Fitting an antibody to MoaD

A glutamine sits on a loop of the molybdenum cofactor biosynthesis protein MoaD from Actinomycetes, with an amide that can both donate and accept hydrogen bonds. The rest of the site includes strands bearing leucines and a tyrosine, and a phenylalanine on another loop. Our binder is an antibody Fv. All structures and binding changes here come from computation, and none is measured in the lab.

Target sequence: MSLTINYYAAAKASVGQDSQELDFEALPRDGDGRVTRGAVENALIAAHPTAPAGEQPLAEVLERCSFLLDGQACPEPETEIPDGSALDVLPPFAGG

Starting design: VH: QVQLVQSGAEVKKPGASVKVSCKASGYTDTLYLMHWVRQAPGQGLEWMGYIIPEIDLIKYNEKFRGKATMTSDTSASTAYMELSSLRSDDTAVYYCARSDLNERPMDYWGQGTTVTVSS VL: DIVMTQSPSTLSASVGDRVTITCKASQDISNYLAWYQQKPGKAPKLLISDAKTLESGVPSRFSGSGSGTEFTLTISSLQPDDFATYFCQQDYRLPYTFGQGTKLEIK

Computed backbone of the complex, before any changes:
Amino acid sequence: MSLTINYYAAAKASVGQDSQELDFEALPRDGDGRVTRGAVENALIAAHPTAPAGEQPLAEVLERCSFLLDGQACPEPETEIPDGSALDVLPPFAGG
Amino acid sequence: QVQLVQSGAEVKKPGASVKVSCKASGYTDTLYLMHWVRQAPGQGLEWMGYIIPEIDLIKYNEKFRGKATMTSDTSASTAYMELSSLRSDDTAVYYCARSDLNERPMDYWGQGTTVTVSS
Amino acid sequence: DIVMTQSPSTLSASVGDRVTITCKASQDISNYLAWYQQKPGKAPKLLISDAKTLESGVPSRFSGSGSGTEFTLTISSLQPDDFATYFCQQDYRLPYTFGQGTKLEIK
């Protein structure tokens, strides 16, 4: 199945799109065979190495982001991401 | 200090609607979830859903989808919940409550708004 | 939905007593459990987050324990201000759900 990523605010600007699908089967696993939020973040950075002109790189934006996993707070990068779930990427609110 | 102040008590007839407001004040410089929780007379607490006002992201408890509509006005620091097609079993106290986006528990609560639906 | 079941529904106790309230989840919720206190006519007040973490300003006589499916709230020496209704709440999965409440009454 796929993992749905929804981008907001500065994260949307850094990627240039509202959302994307990741192939869940292609994501790296940890030592327990789980896909973590951190692994997903790294996959997103690899998919979006260069921001549009005038925007911050996604890697920098993600350092400041909060995440919702199927509507739930997901504060730890070690959190397991289930197949078929949705991850909301929410930068801190900032003027501008 | 975050403070949540809700609109006053409402008495409505069946079939009407009501819109409850929740104004946030104090230090609030991060994204937050504004939850709505109901408590029928003599009953426990029931989570209705939340809104993240700055980005208008809304999650409903499916039990209340279609009954409740959550909105916000970020320029007024105010969240709203509208209940439609009121019935007598919608009689309850309705609370707004806030949680930090990175911390799950609801640490700040409004004083509650009593909605009474009677013929 | 995850069902949260509290026991007892009502508890009578005296000032100075140690009291324990239990909360069972219908599935494993790890430590994603909060405890709230509610006095008549007032909004709930958060006491404990993440099953065991005491919130700022909450007296140290309150403590939480448990993980997985069984959780407890303990008041080590009951004070007059502690007579209230207590609710557990899981924040593991939407929709969030509360236990039915435990009313703590003066004996």
């Amino acid at each position: 199945m796929s993992l749905t990523i929804n981008y907001y605010a500065a994260a949307k600007a850094s990627v240039g799109q509202d959302s994307q699908e990741l192939d869940f089967e292609a994501l790296p696993r940890d030592g327990d065979g789980r896909v973590t939020r951190g692994a997903v973040e790294n996959a997103l950075i690899a998919a979006h190495p260069t921001a549009p002109a005038g925007e911050q790189p996604l890697a920098e934006v993600l350092e400041r982001c909060s995440f919702l996993l199927d509507g739930q707070a997901c504060p730890e990068p070690e959190t397991e991401i289930p197949d078929g779930s949705a991850l909301d990427v929410l930068p801190p609110f900032a003027g501008g | 200090q975050v403070q949540l102040v809700q609109s006053g008590a409402e008495v409505k007839k069946p079939g009407a609607s009501v819109k409850v407001s929740c104004k946030a004040s104090g230090y609030t410089d991060t994204l937050y979830l504004m939850h709505w929780v109901r408590q029928a007379p003599g009953q426990g607490l029931e989570w209705m859903g939340y809104i993240i006002p700055e980005i208008d992201l809304i999650k409903y408890n499916e039990k209340f989808r279609g009954k409740a509509t959550m909105t916000s006005d970020t320029s007024a620091s105010t969240a709203y919940m509208e209940l439609s097609s009121l019935r007598s079993d919608d009689t309850a106290v309705y609370y707004c409550a806030r949680s930090d986006l990175n911390e799950r528990p609801m640490d700040y609560w409004g004083q509650g708004t009593t909605v009474t639906v009677s013929s | 939905d995850i069902v949260m079941t509290q026991s007892p529904s009502t508890l009578s106790a005296s000032v100075g007593d140690r009291v324990t309230i239990t909360c069972k989840a219908s599935q494993d919720i790890s430590n994603y459990l909060a405890w709230y206190q509610q006095k008549p006519g007032k909004a709930p007040k958060l006491l404990i987050s993440d099953a065991k973490t005491l919130e700022s300003g909450v007296p140290s006589r309150f403590s939480g324990s448990g993980s997985g499916t069984e959780f407890t709230l303990t008041i080590s020496s009951l004070q007059p201000d502690d007579f209230a209704t207590y609710f557990c709440q899981q924040d593991y999965r939407l929709p969030y759900t509360f236990g039915q409440g435990t009313k703590l009454e003066i004996k």

Antibody residues are labelled VH or VL and numbered sequentially along each chain. Residues without a chain label belong to MoaD.

Q: Round 1 combines VH E54V, VH L101Y and VL Y92Q. VH Glu54 rests against target Phe93, VH Leu101 against Ser66 and Leu68, and the backbone of VL Tyr92 hydrogen-bonds to Gln72. Does the variant bind more or less tightly than the starting design?

A: Less tightly, the prediction says, so the start remains the current lead. No reliable binding arrangement emerges, and the loss cannot be assigned to one mutation.

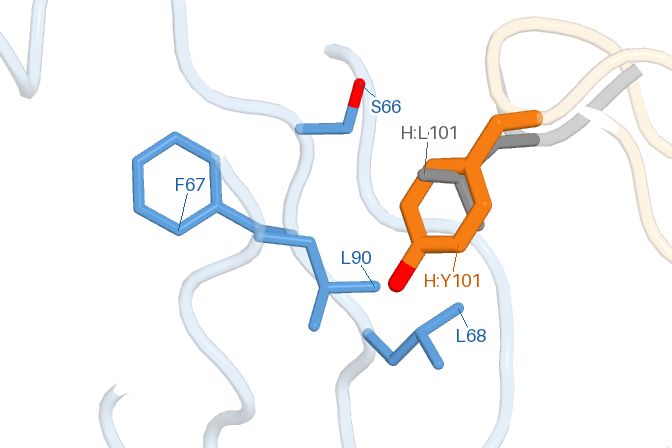
VH L101Y laid onto the earlier design's pose, with the old side chain gray, the new one orange, and target Ser66, Phe67, Leu68 and Leu90 blue. These views use one predicted model apiece and draw its polar contacts as dashes; the discussion ignores those that don't recur across predictions.

Q: Round 2 brings VH L31V, VH R104I and VL D91P. VH Leu31 touches target Leu90 and Phe93, VH Arg104 touches Ala73, and VL Asp91 bonds to Gln72 through its backbone. What happens to affinity?

A: Predicted affinity falls sharply, and the mutations are dropped. The modelled complex is uncertain. Proline may distort the backbone that meets Gln72, though either shortened VH side chain could also matter.

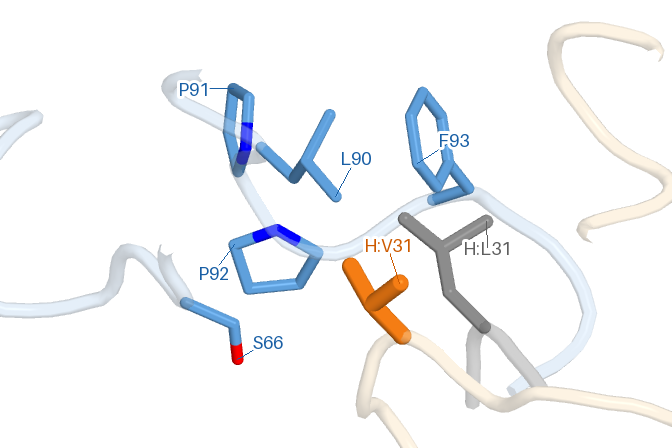
VH L31V with target Leu90, Pro91, Pro92 and Phe93.

Q: Round 3 makes VH Y50W and VH E54D in CDR-H2, where the tyrosine hydrogen-bonds to the backbone of target Gly71 and the glutamate meets Phe93. Does binding go up or down?

A: Predicted binding goes down, and the current lead stays. The variant cannot be placed with confidence, but tryptophan lacks tyrosine's hydroxyl and aspartate has less reach than glutamate, so either could cost a contact.

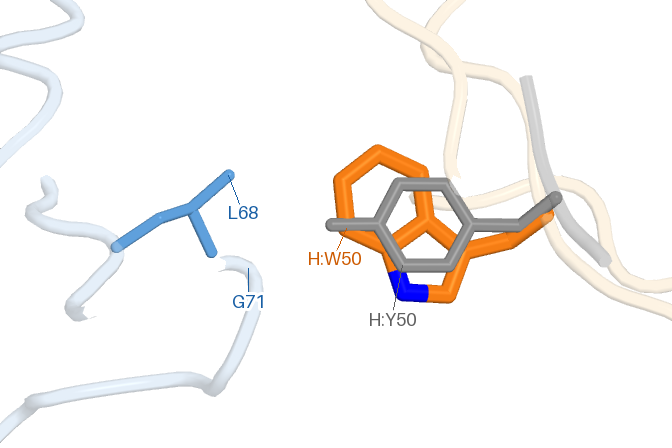
VH Y50W with target Leu68 and Gly71.

Q: Round 4 pairs VH N102Q with VL Y92T. VH Asn102 only grazes target Ser66 and Pro75, while VL Tyr92 has its backbone bond to Gln72. Does the pair favor or disfavor binding?

A: Neither, as modelled, and it is not kept. VH Gln102 gains a hydrogen bond to Ser66, while VL Thr92 merely brushes Gln72. The gain and loss may cancel.

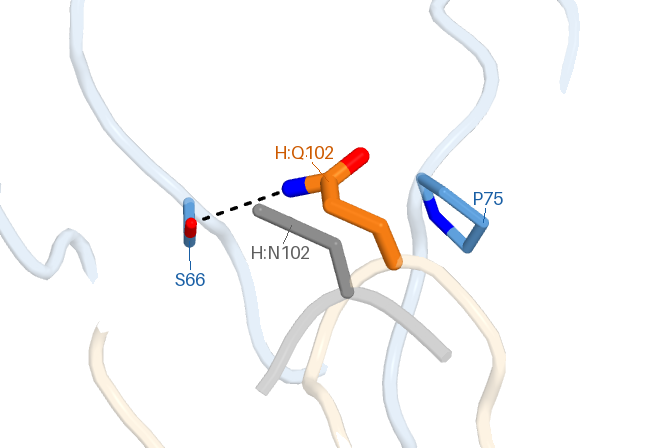
VH N102Q with target Ser66 and Pro75.

Q: Round 5 tests VH L101D alone, replacing the CDR-H3 leucine that lies on target Ser66 and Leu68. Is binding tighter or looser?

A: It is predicted to be looser, so leucine stays. There is no trustworthy structure to inspect, but burying a carboxylate against Leu68 would strip away its water with little in return.

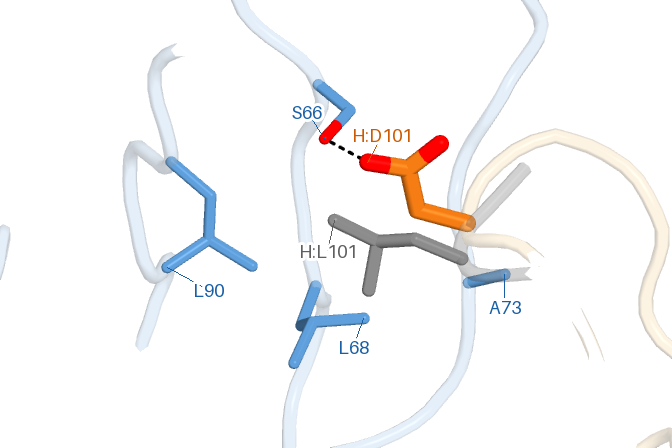
VH L101D with target Ser66, Leu68, Ala73 and Leu90.

Q: Round 6 is VH L57E. This CDR-H2 leucine nestles against target Tyr8, Leu68 and Asp88. What does the mutation do to affinity?

A: It reduces computed affinity and is set aside. The new contacts are unresolved. Glutamate probably suits the nonpolar surface poorly, and Asp88 may repel it.

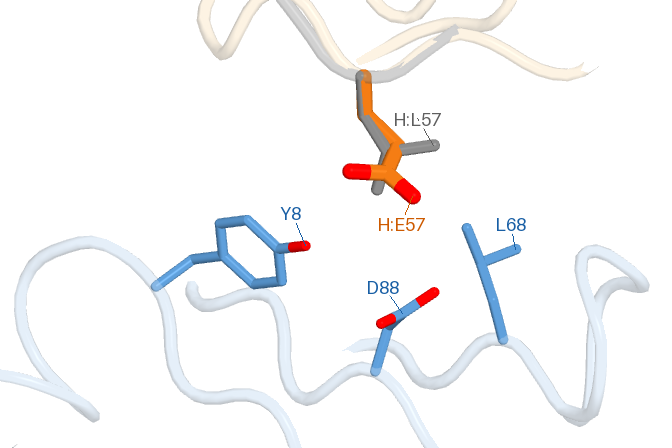
VH L57E laid onto the earlier design's pose, with target Tyr8, Leu68 and Asp88.

Q: Round 7 changes the same leucine with VH L57N and adds VL L94M, at a CDR-L3 residue lying against target Gly71 and Gln72. Which way does binding go?

A: Far down in the prediction, leaving the current lead in place. No dependable pose appears. Another polar residue at VH 57 fits the previous loss, although the methionine may contribute.

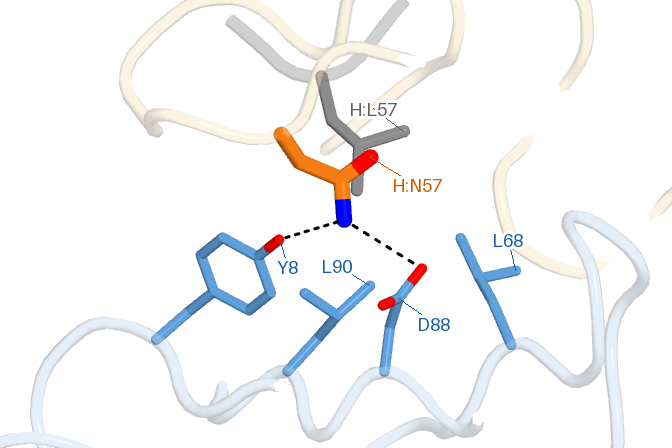
VH L57N with target Tyr8, Leu68, Asp88 and Leu90.

Q: Round 8 is VL D91N, at the CDR-L3 aspartate whose backbone bonds to target Gln72. Does it favor or disfavor binding?

A: It strongly favors predicted binding, and the variant becomes the current lead. The backbone bond persists. VH Arg104 now leans on Gln72 and hydrogen-bonds to the Ala73 backbone, while VH Glu54 loses contact with Phe93. Asparagine keeps aspartate's shape without its charge, which may free the arginine to engage the target.

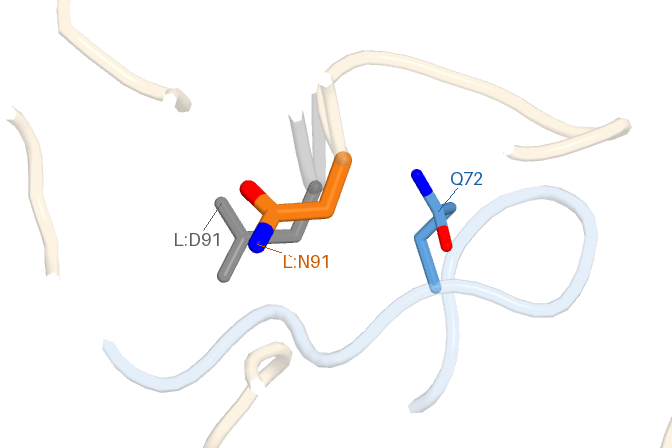
VL D91N with target Gln72.

Q: Round 9 combines VH T30I and VH L57H. VH Thr30 skims target Phe93 and Gly95, and VH Leu57 now sits on Tyr8 and Asp88. Does the variant bind more or less tightly?

A: Much less tightly by computation, and it is discarded. Its placement is unclear. The isoleucine may share the blame, but a more polar replacement for VH Leu57 again accompanies a loss.

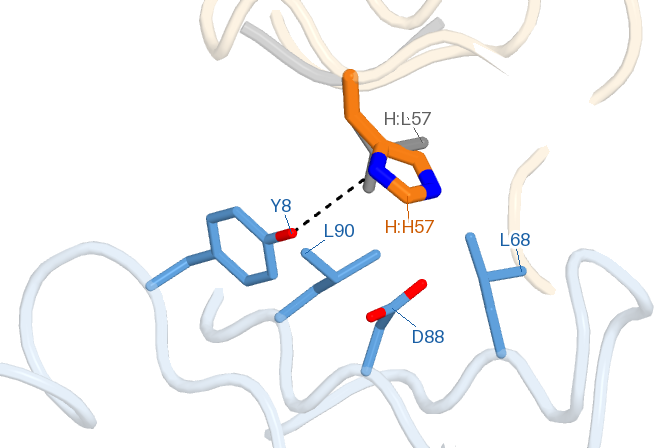
VH L57H with target Tyr8, Leu68, Asp88 and Leu90.

Q: Round 10 makes VH D29L and VH L101I. VH Asp29 hardly reaches target Gly95, while VH Leu101 covers Ser66, Leu68 and Leu90. What happens to affinity?

A: Expected affinity is about unchanged, so the current lead holds. VH Leu29 finds no lasting contact, VH Ile101 keeps Ser66 and Leu90 but not Leu68, and the VL Tyr92 backbone bond to Gln72 disappears. Isoleucine seems an acceptable nonpolar substitute.

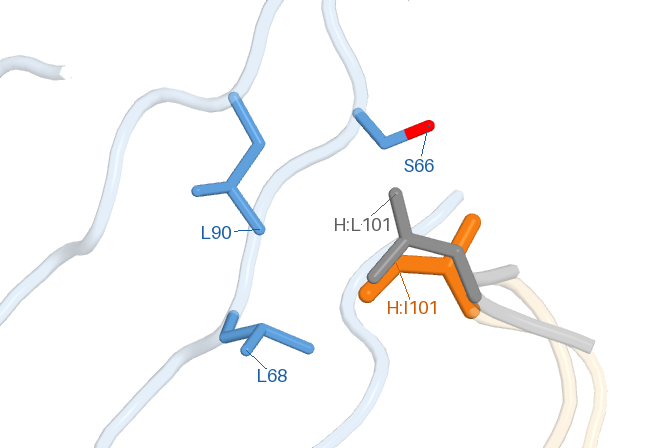
VH L101I with target Ser66, Leu68 and Leu90.

Q: Round 11 pairs VH I55H with VL R93Q. VH Ile55, in CDR-H2, contacts target Tyr8 and Phe93, and VL Arg93 just brushes Gln72. Does binding rise, fall or stay level?

A: Modelled binding falls steeply, and neither mutation is kept. VH His55 touches Tyr8 and Leu90 and bonds to the Pro91 backbone, while VL Gln93 still only brushes Gln72. VH Glu54 regains Phe93, but VH Arg104 slips off Gln72. The new hydrogen bond may not repay the cost of putting a polar ring on a greasy patch.

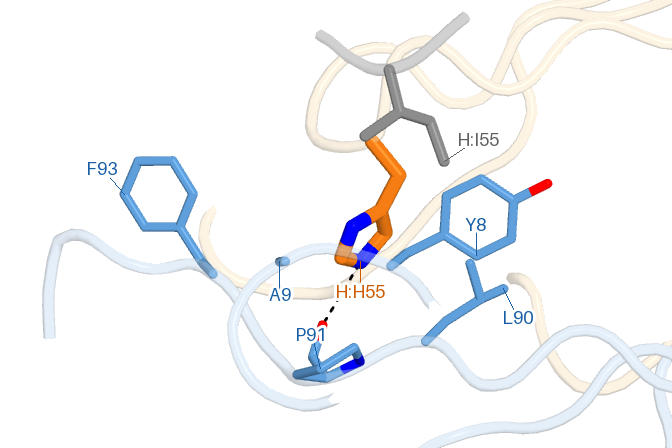
VH I55H with target Tyr8, Leu90, Pro91 and Phe93.

Q: Round 12 joins VH L101I to VL N31K. The leucine covers target Ser66, Leu68 and Leu90, whereas VL Asn31, in CDR-L1, has no consistent target contact. Is binding favored or disfavored?

A: Favored, according to the prediction, and both mutations enter the current lead. VH Ile101 touches the same residues as the leucine, and VL Lys31 makes no stable contact. The contacts do not explain the gain, and neither mutation can claim it alone.

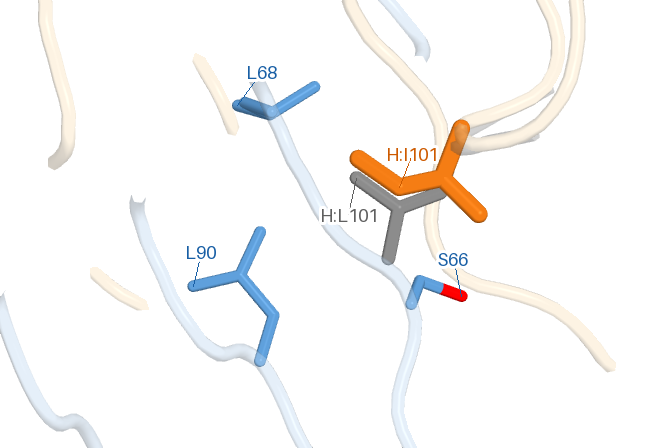
VH L101I with target Ser66, Leu68 and Leu90.

Q: Round 13 is VH I55L, at an isoleucine now touching target Tyr8, Leu90 and Phe93. Is binding tighter or looser?

A: It is computed to be about equal, so isoleucine stays. Leucine holds Tyr8 and Leu90 and gives up Phe93, suggesting that this position can spare that contact.

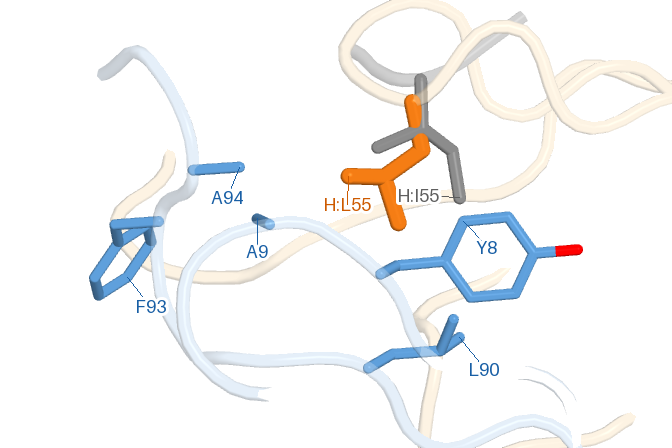
VH I55L with target Tyr8, Leu90 and Phe93.

Q: Round 14 combines VH I55V, VH N102D and VL Y96S. VH Ile55 meets target Tyr8, Leu90 and Phe93, VH Asn102 now hydrogen-bonds to Ser66, and VL Tyr96 both presses on Gln72 and bonds to it. What do these do to affinity?

A: They raise predicted affinity, and all three carry forward. VH Val55 retains Tyr8 and Leu90, VH Asp102 keeps the Ser66 bond, and VL Ser96 has no steady hold on the target. VH Arg104 gains packing against Ala73. Smaller side chains may let the loops settle more closely, but the individual effects cannot be separated.

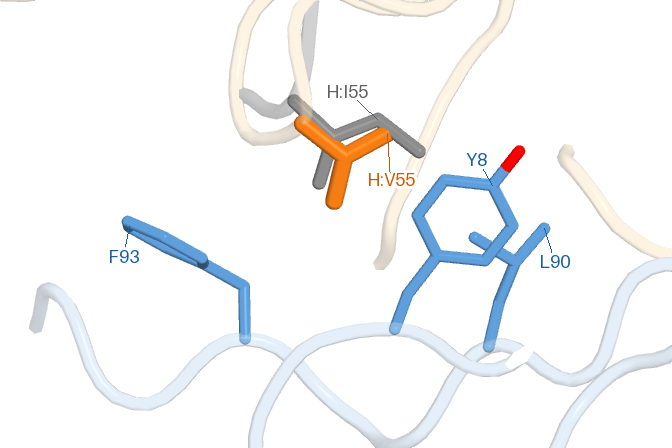
VH I55V with target Tyr8, Leu90 and Phe93.

Q: Round 15 makes VH E54Y and VL L94E. The glutamate rests on target Phe93, and the leucine on Gly71 and Gln72. Does binding go up or down?

A: Predicted binding goes down a long way, and the current lead stands. The antibody shifts on the target. VH Tyr54 still meets Phe93, but VL Glu94 lies against Asp70 and Gly71, VH Val55 leaves Leu90, and VL Asn91 loses its bond to Gln72. Repulsion between the new glutamate and Asp70 is one plausible cause, and the tyrosine's bulk is another.

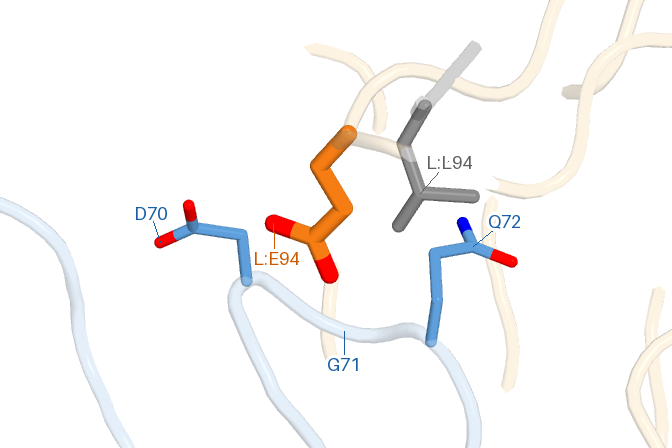
VL L94E with target Asp70, Gly71 and Gln72.

Q: Round 16 puts VH I101Y and VH R104W into CDR-H3. The isoleucine covers target Ser66, Leu68 and Leu90, while the arginine lies along Gln72 and Ala73 and bonds to the latter's backbone. Does this favor or disfavor binding?

A: It heavily disfavors modelled binding and is dropped. VH Tyr101 contacts Ser66, Phe67, Leu68 and Ala73 and bonds to the backbones of Phe67 and Cys74. VH Leu57 reaches Leu68, and VH Lys59 forms a salt bridge with Asp88. However, VH Trp104 scarcely meets Ala73, VH Val55 loses Leu90, and VH Asp102 loses its Ser66 bond. The large rings appear to disrupt more than their new contacts repay.

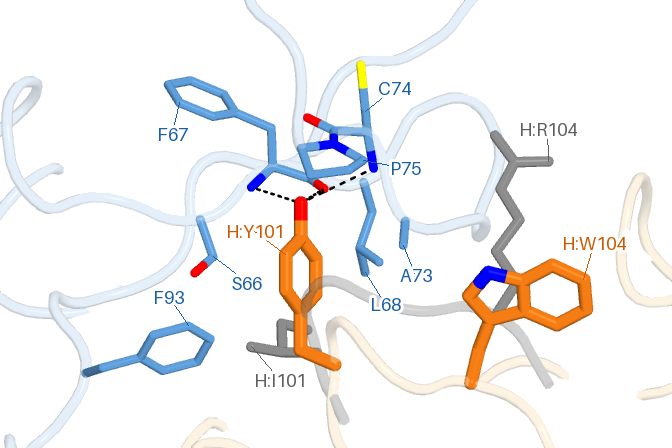
VH I101Y and VH R104W with target Ser66, Phe67, Leu68, Ala73 and Cys74.

Q: Round 17 combines VH E103Y, VH R104M and VL N91S. VH Glu103 grazes target Ala73, VH Arg104 holds Gln72 and Ala73, and the VL Asn91 backbone bonds to Gln72. Does the variant bind more or less tightly?

A: Less tightly in the prediction, so it is not adopted. VH Tyr103 still only grazes Ala73, VL Ser91 keeps the backbone bond, and VH Asp102 gains contact with Pro75. VH Met104 preserves the packing but cannot supply arginine's hydrogen bond to Ala73, which may account for part of the loss.

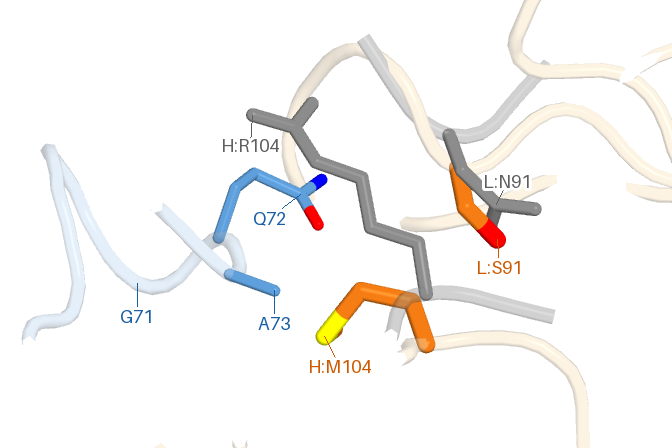
VH R104M and VL N91S with target Gly71, Gln72 and Ala73.

The best design is the one from round 14, carrying VH I55V, L101I and N102D with VL N31K, D91N and Y96S. It is predicted to bind far better than the start, and its interface is confidently modelled.

Final design: VH: QVQLVQSGAEVKKPGASVKVSCKASGYTDTLYLMHWVRQAPGQGLEWMGYIIPEVDLIKYNEKFRGKATMTSDTSASTAYMELSSLRSDDTAVYYCARSDIDERPMDYWGQGTTVTVSS VL: DIVMTQSPSTLSASVGDRVTITCKASQDISKYLAWYQQKPGKAPKLLISDAKTLESGVPSRFSGSGSGTEFTLTISSLQPDDFATYFCQQNYRLPSTFGQGTKLEIK

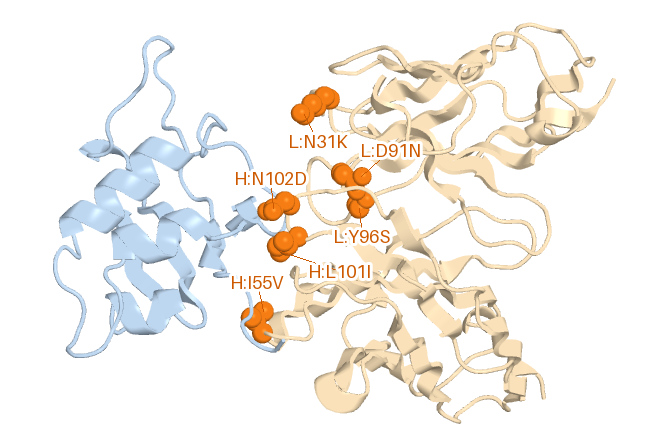
The whole final complex, with MoaD pale blue, the antibody pale orange, and side chains that differ from the start as orange spheres.

Against MoaD's strands, the predictions favor compact aliphatic side chains: valine, isoleucine or leucine at VH 55, leucine at VH 57, and isoleucine or leucine at VH 101, together covering target Tyr8, Leu68 and Leu90. Around them, VH Leu31 and VH Glu54 meet Phe93, VH Tyr50 bonds to the Gly71 backbone, and a polar residue at VH 102 bonds to Ser66.

At the Gln72 loop, they favor neutral asparagine over aspartate at VL 91, the clearest single gain, along with leucine at VL 94 and an arginine at VH 104 that both packs and hydrogen-bonds. They argue against acids at VH 57 and VH 101. Less certainly, since these mutations come in combinations, they also discourage other polar residues at VH 55 or VH 57, large rings at VH 101 or VH 104, proline at VL 91, and an acid at VL 94 near target Asp70.